# Lab notebook: a minibinder against a Bet v I-type domain protein

The target was a Bet v I/Major latex protein domain-containing protein from Sporadotrichida.

Target sequence: MVELHRQGSTVPVSCHQVESSVLPIALEKAWGLFKSLQLEKVVPGKVSATSFTSGGPGQLDSVIEITYTDGAKWVLRINELSELNHSVGYQVLTTEPSHSVTSILGQILLKSVSDEGHTFVEWITDFSNDADATVVTDQKYKKLEFFAELKKNLSSQ

Starting binder sequence: SKYDPEEYMAYLIRRLMTHLREYEREARAAGGRMSRAELRAEADRRLDRAFSVVSPDLLRRVKEIVFARL

Folding the sequences together gives this model.
């Protein structure tokens, strides 16, 4: 099972982090919010801008720079994109401020919650074995804050 | 996952220090010098914006730590 999700990786994974939430919106609406990783449209309080430095929205192998409101910048290459499975995956290429972690891979996976027509969102991060607790913790809270702000924004409509 | 208050506070401090150091670097590159007072005023403004919905007690504690590190 794990090998199928990471086939082709050359860096050992030491930490598999999962943060999840249930959004009070339909699956296709939620997928539209996540699929291009243009997160300033979703949580402008946390992400101030995004820019494609290669390719564009909806394109495999695109490179997107995400500028956070605290000044951090993360450059991601989209390495998985499935409209059928409502999944987008990426490799972290560079960050400002820099970190020494060899590999950080991310995936956002969406599924319908049939009971209420809501959407389950799972945000997975896989770190190579040289990641320290600070990097892992920072990614945890970045996602927790993201979900909290997103749900607040969705409630205010 | 669950917010741990001490862990979350450490995260907030790291996040804001990163932002303020980037701001200082940008100001220096533009040929300006930023005084300690200007850094503290900007830190205060950024904390107020970033944490407008956070507990006032937590925000006060984070400000104390950030100002001490400037």
């Amino acid at each position: 099972m794990v090998e199928l999700h990471r086939q082709g990786s050359t860096v050992p994974v030491s930490c598999h982090q999962v943060e999840s939430s249930v959004l009070p919106i339909a699956l296709e609406k939620a997928w539209g919010l996540f699929k291009s990783l243009q997160l300033e449209k979703v949580v402008p309080g946390k992400v101030s801008a995004t820019s494609f430095t290669s390719g564009g929205p909806g394109q495999l192998d695109s490179v997107i720079e995400i500028t956070y409101t605290d000044g951090a910048k993360w450059v991601l290459r989209i390495n998985e994109l499935s409209e059928l499975n409502h999944s987008v995956g990426y490799q972290v290429l560079t960050t400002e401020p820099s970190h020494s972690v060899t590999s950080i891979l991310g995936q956002i996976l969406l599924k319908s919650v049939s009971d209420e027509g809501h959407t389950f969102v799972e945000w997975i991060t896989d770190f190579s074995n040289d990641a320290d607790a600070t990097v892992v913790t920072d990614q945890k809270y970045k996602k927790l804050e993201f979900f909290a702000e997103l749900k607040k924004n969705l409630s205010s409509q | 996952s669950k917010y741990d208050p001490e862990e979350y506070m450490a995260y907030l401090i790291r996040r804001l220090m990163t932002h303020l150091r980037e701001y200082e670097r940008e100001a220096r590159a533009a040929g300006g010098r930023m005084s300690r007072a200007e850094l503290r005023a900007e830190a205060d403004r950024r904390l107020d914006r970033a944490f407008s919905v956070v507990s006032p007690d937590l925000l006060r504690r984070v400000k104390e730590i950030v100002f001490a590190r400037l």

Every structure and every binding effect below was computed, and none was measured at the bench.

## Round 1: arginine in place of Tyr8, phenylalanine in place of Arg14

Both swaps sat on the binder's first helix, and the starting design was the parent. According to the prediction, the pair made the binder far worse at holding the target, so the parent stayed as it was.

In the parent, the binder's Tyr8 lay against the target's Tyr141 and Glu145 and hydrogen-bonded to Glu145. The binder's Arg14 rested on the target's Thr134 and formed a salt bridge with Asp138. With both changed, the model could not settle on a docked arrangement, so there were no new contacts to read. Phenylalanine carries no charge to answer Asp138, which may have contributed, but the round could not separate the two swaps.

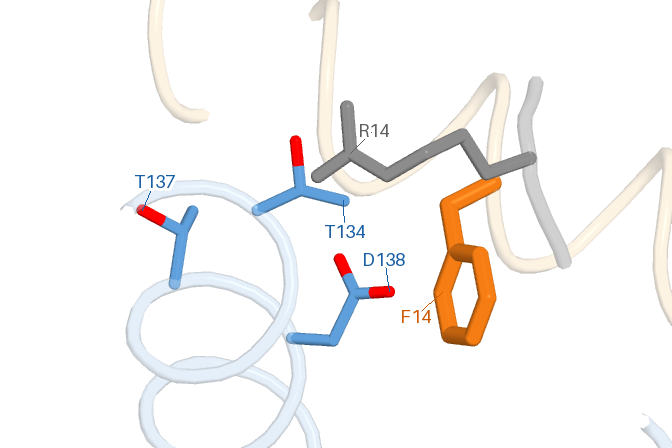
Phenylalanine in place of Arg14, laid onto the parent's pose, near the target's Thr134, Thr137 and Asp138 (old side chain gray, new one orange, target residues blue). These views use one predicted model apiece and draw its polar contacts as dashes; the text goes by what most predictions agree on, which may be fewer bonds.

## Round 2: tryptophan in place of Glu7

This swap was also on the first helix. In this model, it appeared to leave the binder worse at binding the target, and the parent was kept.

The binder's Glu7 had done several jobs: it packed against the target's Thr137 and Tyr141, hydrogen-bonded to Tyr141 and paired its negative charge with Lys140. The tryptophan version gave no docking the model trusted. A likely reason is that tryptophan, though aromatic, has no negative charge to offer Lys140.

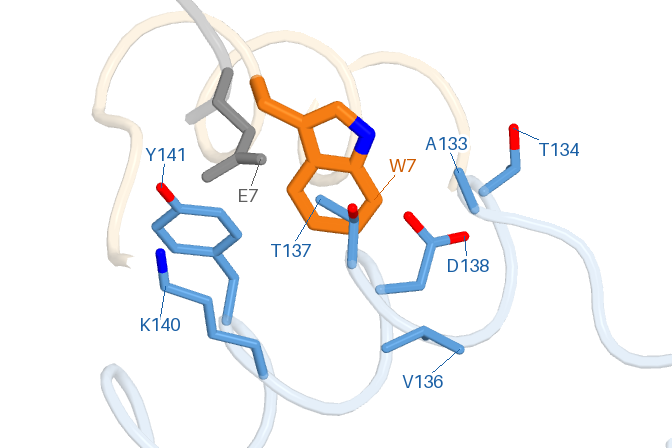
Tryptophan in place of Glu7, laid onto the parent's pose, with the target's Thr137, Lys140 and Tyr141 among the residues drawn.

## Round 3: lysine in place of Arg15, methionine in place of Arg25

Both positions were on the first helix. Note on this pair: predicted binding stayed about where it was, and neither swap was carried forward.

The binder's Arg15 had packed on the target's Asp70 and bridged to both Asp70 and Glu145, despite the like charge of Lys46 nearby. Lysine kept the packing and both salt bridges, presumably because it kept the positive charge. Position 25 had no steady contact with the target before or after. Elsewhere, the binder's Lys2 picked up a salt bridge with the target's Glu19, without a visible benefit overall.

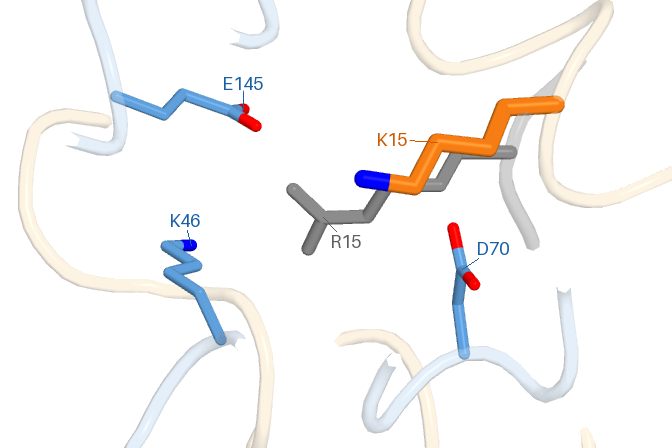
Lysine in place of Arg15, with the target's Lys46, Asp70 and Glu145.

## Round 4: serine in place of Val53

Residue 53 sat in a loop after the binder's second helix. According to the prediction, this swap made the binder better at holding the target, and the serine version became the new parent.

Val53 had made only a glancing contact with the target's Lys152. Ser53 formed a hydrogen bond with the target's Lys46, something valine's side chain cannot do. Nearby, the backbone of the binder's Ala50 gained a hydrogen bond to the target's Thr69, and the binder's Phe51 came to rest on Asp70. The polar side chain probably suited this spot better than the greasy one.

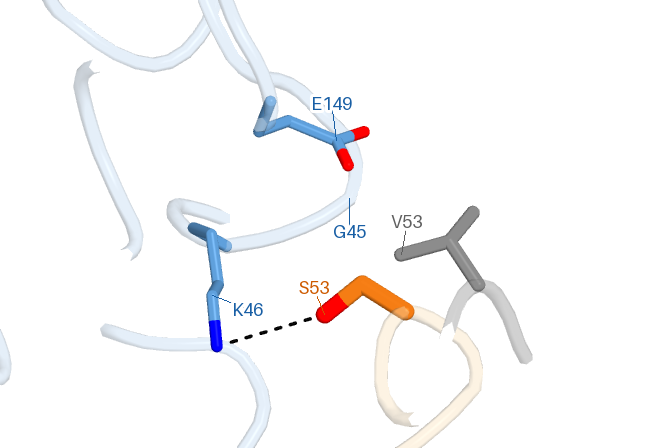
Serine in place of Val53, with the old binder laid onto the new pose, near the target's Gly45, Lys46 and Glu149.

## Round 5: phenylalanine in place of Tyr8, lysine in place of Phe51

One swap was on the first helix and the other on the second. In this model, the pair appeared to leave the binder far worse at binding the target, and the parent was retained.

Phenylalanine keeps tyrosine's ring but drops the hydroxyl, so it could not repeat the side-chain hydrogen bond from the binder's Tyr8 to the target's Glu145. That may have mattered. Lys51 replaced a phenylalanine that had been lying on the target's Asp70. No reliable complex was predicted, and the blame could not be divided between the two.

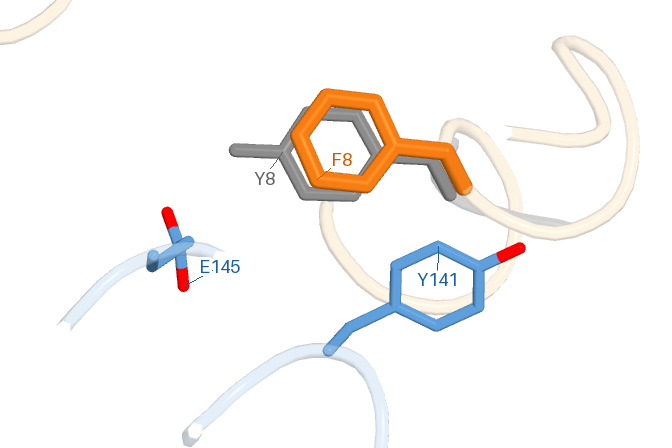
Phenylalanine in place of Tyr8, with the target's Tyr141 and Glu145.

## Round 6: glutamate in place of Tyr3, phenylalanine in place of Tyr11

Tyr3 was in the loop leading into the first helix, and Tyr11 was on that helix. Note on this pair: predicted binding went down by a wide margin, and the parent did not change.

The binder's Tyr3 had packed on the target's Tyr141 and Leu144. Its Tyr11 had covered Asp138, Tyr141, Lys142 and Glu145, with a hydrogen bond to Glu145. The double variant gave the model no dependable interface to describe. Glutamate offers no aromatic surface for Tyr141 and Leu144, a plausible part of the loss, but Tyr11 changed at the same time.

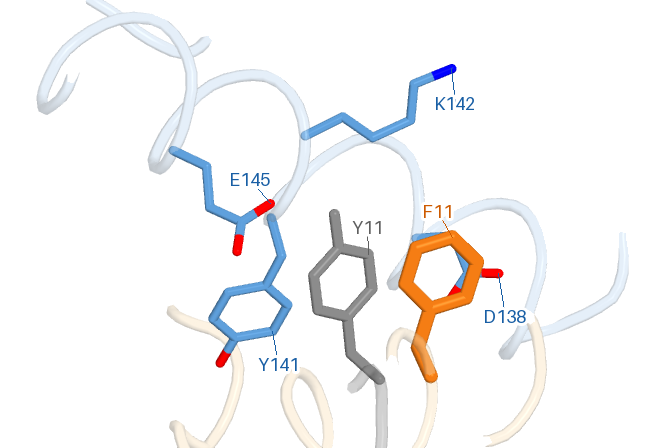
Phenylalanine in place of Tyr11, laid onto the parent's pose, near the target's Asp138, Tyr141, Lys142 and Glu145.

## Round 7: asparagine in place of Tyr8

This round changed Tyr8 alone. According to the prediction, the swap made the binder far worse at holding the target, so Tyr8 stayed in the parent.

Asparagine is polar but small and has no ring to set against the target's Tyr141 and Glu145. The model again failed to commit to a docked complex. Because nothing else changed, this large predicted loss belonged to position 8 itself. The likely reason is that a polar group without tyrosine's aromatic bulk was not enough.

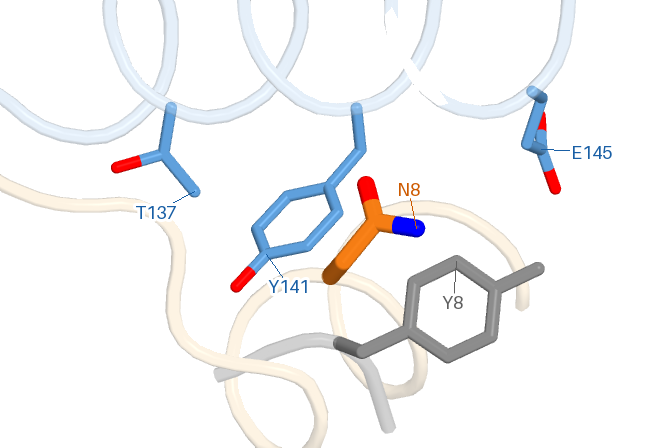
Asparagine in place of Tyr8, laid onto the parent's pose, near the target's Thr137, Tyr141 and Glu145.

## Round 8: phenylalanine in place of His19, threonine in place of Glu22

Both residues were toward the far end of the first helix. In this model, the pair appeared to leave the binder better at binding the target, and both swaps went into the new parent.

The binder's His19 had packed on the target's Asp70 and used its side chain to hydrogen-bond to that residue's backbone. Phe19 still packed there, now with a hydrogen bond between the two backbones. Glu22 had touched nothing steadily, whereas Thr22 settled on the target's Gly71. The binder's Arg14 and Thr18 also gained packing, on Asp138 and Asp70, while the contacts that Ala50 and Phe51 had gained in round 4 disappeared. Thr22's smaller, uncharged side chain may have allowed the closer fit at Gly71, though the gain belonged to the pair.

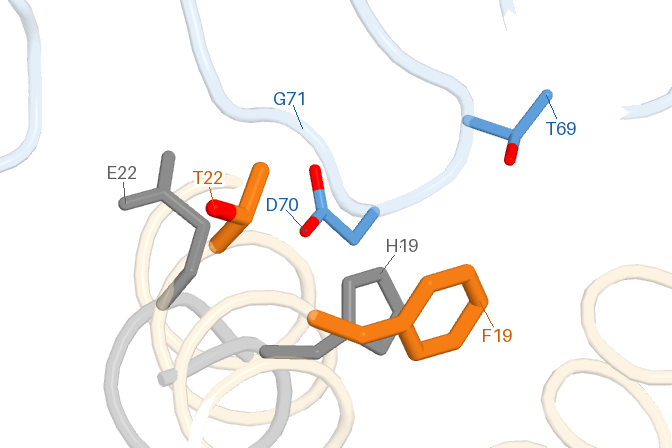
Phenylalanine in place of His19 and threonine in place of Glu22, near the target's Thr69, Asp70 and Gly71.

## Round 9: leucine in place of Arg69

Arg69 was near the end of the third helix. Note on this swap: predicted binding stayed put, and the parent kept its arginine.

Neither the arginine nor the leucine held a steady contact with the target, which fits the flat result. The binder's Arg14 lost its packing on the target's Asp138, but that shift did not register in the outcome.

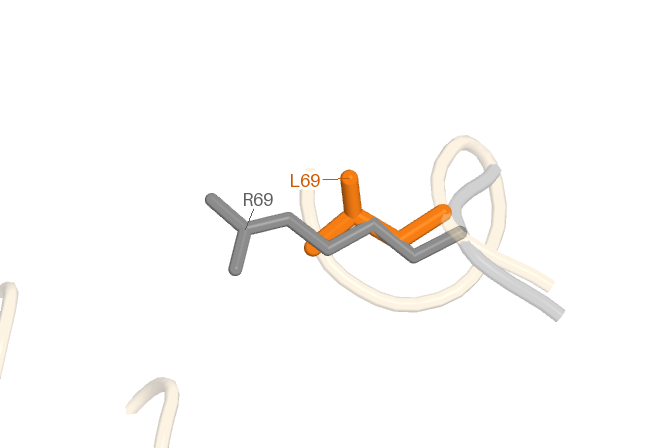
Leucine in place of Arg69, with no target residue close enough to be drawn.

## Round 10: glutamine in place of Arg15

Position 15 was now changed alone. According to the prediction, the swap made the binder worse at holding the target, and it was dropped.

The parent's Arg15 bridged to the target's Asp70 and Glu145. Gln15 only grazed Asp70, Asp138 and Lys142. Glutamine is polar but uncharged, so the loss probably reflected the missing positive charge opposite those acidic residues.

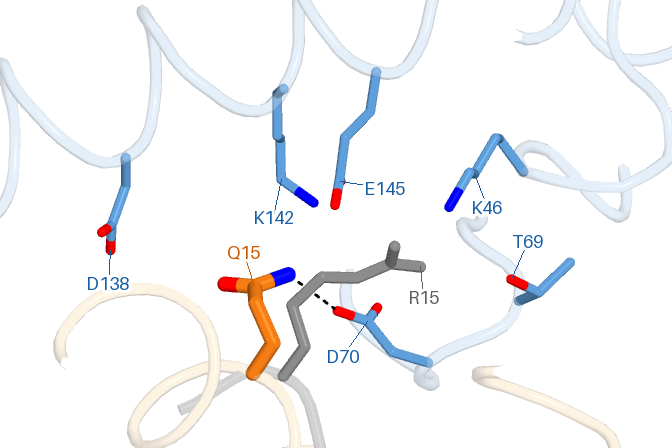
Glutamine in place of Arg15, with the target's Lys46, Asp70 and Glu145 among the residues drawn.

## Round 11: glutamate in place of Arg15

The same position now received the opposite charge. In this model, the swap appeared to leave the binder far worse at binding the target, and the parent's Arg15 stayed.

No trustworthy docked arrangement came out. Glutamate could in principle have attracted the target's Lys46, but it would also have faced Asp70 and Glu145 with a like charge. That repulsion is the likeliest reason for the large drop.

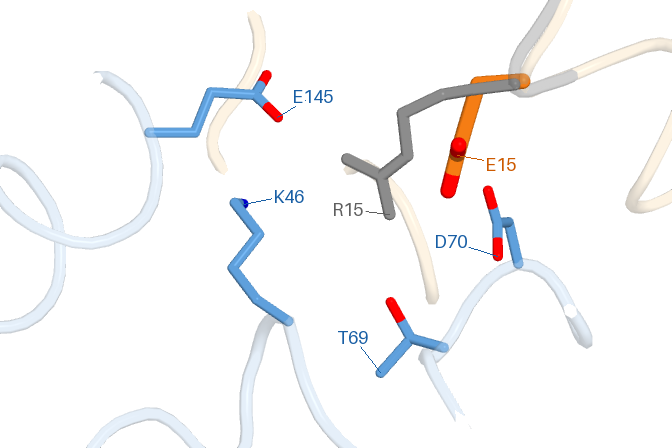
Glutamate in place of Arg15, laid onto the parent's pose, near the target's Lys46, Thr69, Asp70 and Glu145.

## Round 12: glutamate in place of Asp44, arginine in place of Lys63

These swaps were on the second and third helices. Note on this pair: predicted binding stayed about the same, and neither was carried forward.

None of the four side chains, old or new, held the target steadily. Each swap also preserved its charge, so little change would be expected.

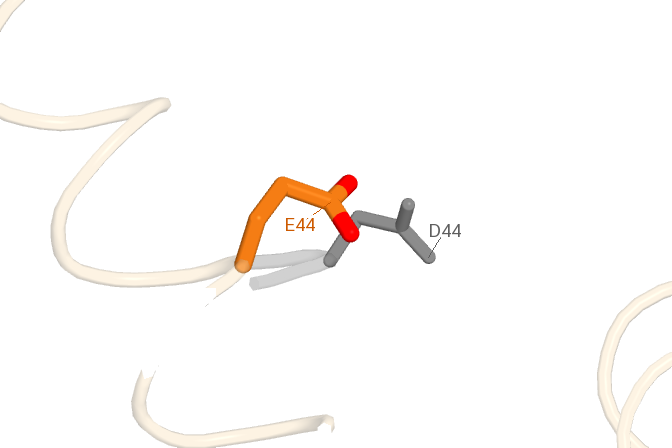
Glutamate in place of Asp44, with the old binder laid onto the new pose and no target residue close enough to be drawn.

## Round 13: methionine in place of Tyr3, methionine in place of Asp4

These neighbors sat in the loop before the first helix. According to the prediction, the pair made the binder far worse at holding the target, and the parent was left alone.

Tyr3's packing on the target's Tyr141 and Leu144 was gone. So was the hydrogen bond from the binder's backbone at position 4 to Tyr141, along with the one from the backbone of Lys2 to the target's Lys140. Since backbone contacts vanished too, the whole opening segment had probably come away. Which methionine was responsible could not be told.

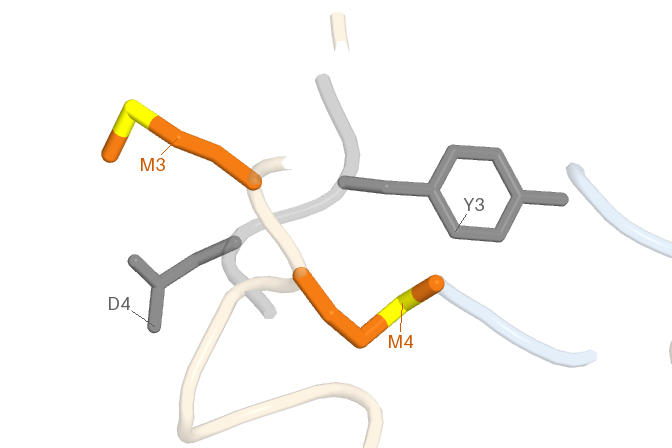
Methionine in place of Tyr3 and of Asp4, with the old binder laid onto the new pose and no target residue close enough to be drawn.

## Round 14: leucine in place of Arg61, leucine in place of Arg69

Both swaps were on the third helix, and the second had already been tried alone in round 9. In this model, the pair appeared to leave the binder better at binding the target, and both leucines entered the new parent.

Neither position touched the target steadily, before or after. The visible gains were at the binder's Arg49, which hydrogen-bonded to the backbone of the target's Pro44 and packed on Ser48 and Thr69. Against that, Tyr11 lost its packing on Lys142, and Arg15 lost its bridge to Glu145. Leucine at 69 alone had changed little, so the gain seemed to need leucine at 61, either by itself or with its partner. The contacts do not show how the effect reached the interface.

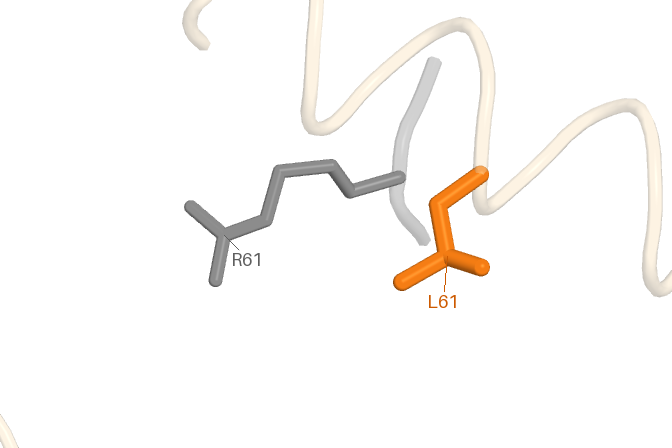
Leucine in place of Arg61, with the old binder laid onto the new pose and no target residue close enough to be drawn.

## Round 15: methionine in place of Phe19, phenylalanine in place of Ala50

The first swap was on helix one, the second on helix two. Note on this pair: predicted binding went down steeply, and the parent was kept.

Met19 retained both the packing and the backbone hydrogen bond with the target's Asp70. Ala50 had packed on Thr69, but Phe50 merely brushed Gly45 and Lys46. Contacts from the binder's Tyr8 to Glu145, Arg15 to Thr69 and Thr18 to Ala72 were also lost. The bulk of phenylalanine at 50 may have disturbed the fit, though the two swaps were never separated.

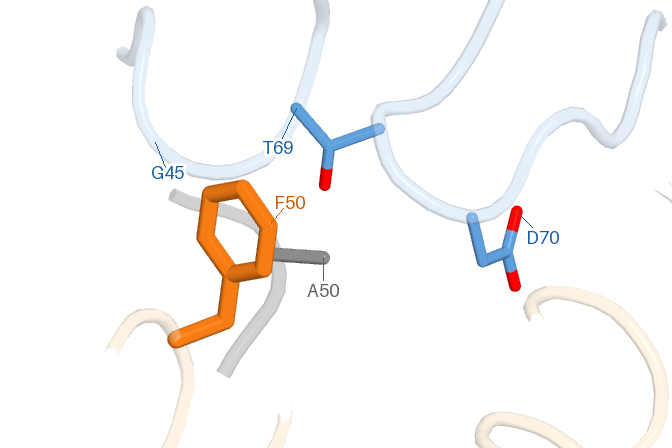
Phenylalanine in place of Ala50, near the target's Gly45, Thr69 and Asp70.

## Round 16: phenylalanine in place of Tyr3, glutamate in place of Arg21

Tyr3 was in the opening loop and Arg21 on the first helix. According to the prediction, the pair made the binder no better or worse at holding the target, and the parent did not change.

Phe3 still packed on the target's Tyr141, though no longer on Leu144. Position 21 only skimmed the target's Pro97 with either side chain. The binder's Arg15 regained a salt bridge with Glu145. Keeping an aromatic ring at position 3 was probably enough to hold that end in place.

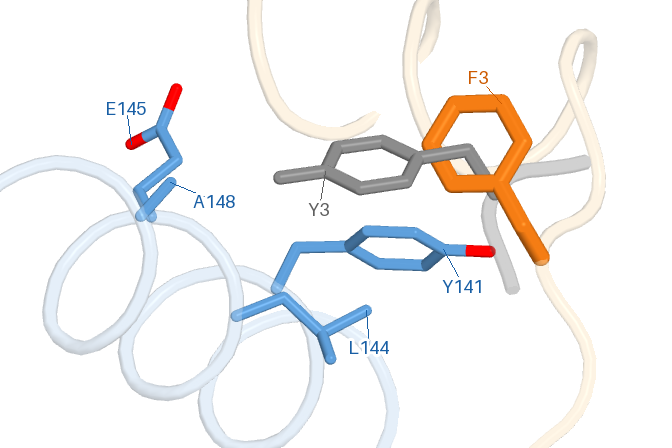
Phenylalanine in place of Tyr3, near the target's Tyr141, Leu144, Glu145 and Ala148.

## Round 17: asparagine in place of Phe19, arginine in place of Ser53

These swaps revisited two positions that had changed earlier. In this model, the pair appeared to leave the binder far worse at binding the target, and the parent stood.

Asn19 kept the listed contacts with the target's Asp70. Ser53 had lightly touched Glu145, and Arg53 held nothing steadily. The binder's Arg49 lost its hydrogen bond to the backbone of Pro44 and its packing on Ser48, and Arg15 lost its hydrogen bond to Thr69. New contacts from Lys2 to the backbone of the target's Val18, and from Arg15 to Glu145, did not make up for this. The larger, charged Arg53 may have disturbed the nearby loop contacts, but Asn19 could have contributed too.

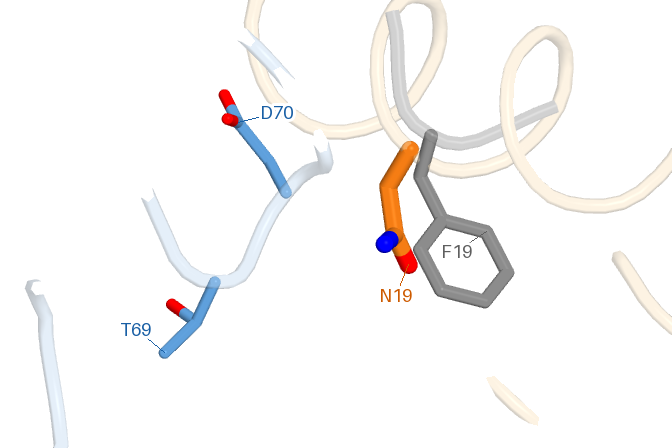
Asparagine in place of Phe19, near the target's Thr69 and Asp70.

## The best design

The overall best was the parent from round 14, carrying Ser53, Phe19, Thr22, Leu61 and Leu69. It was predicted to bind far better than the starting design.

Best binder sequence: SKYDPEEYMAYLIRRLMTFLRTYEREARAAGGRMSRAELRAEADRRLDRAFSSVSPDLLRLVKEIVFALL

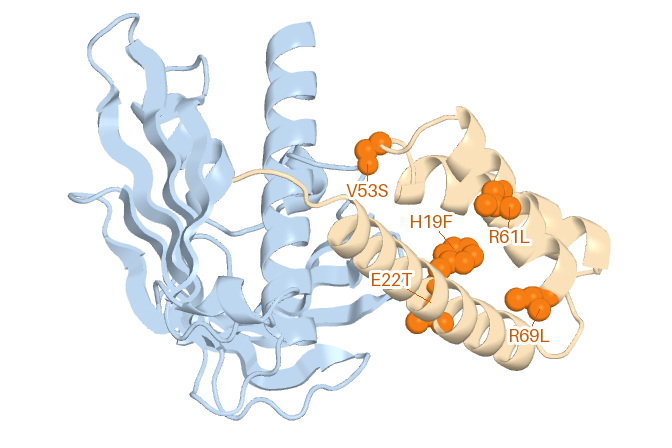
The whole final complex, with the target pale blue, the binder pale orange, and the side chains that differ from the start shown as orange spheres.

## What this target wants from a binder

The predictions favor a first helix, with its leading loop, that meets the target's Tyr141 with aromatic side chains. Position 8 is the clearest case: tyrosine combines a ring with a hydrogen bond to Glu145, and every replacement fell far, including asparagine on its own. Position 3 seems to need a ring, since phenylalanine was tolerated, while glutamate and methionine appeared only in pairs that failed badly. Glu7 is best left in place, where its negative charge meets the target's Lys140.

Position 15 wants a positive charge facing the target's Asp70 and Glu145. Lysine roughly matched arginine in a paired swap, glutamine was worse, and glutamate was far worse. Arg14 and Tyr11 make similarly sensible contacts, but they were changed only alongside other residues, so their importance is less certain.

Around the target's Asp70 and Gly71, Phe19 with Thr22 was favored as a pair. Later replacements of Phe19 came in losing pairs yet kept its contacts, so its own share is unclear. At position 53, small, polar serine was favored over valine, and arginine is a risk. A bulky residue at position 50 is also best avoided, with the same caution about paired swaps.

Away from the interface, most swaps did little. The leucines at 61 and 69 are the exception, and a reminder that a helix without steady target contacts can still shift the prediction.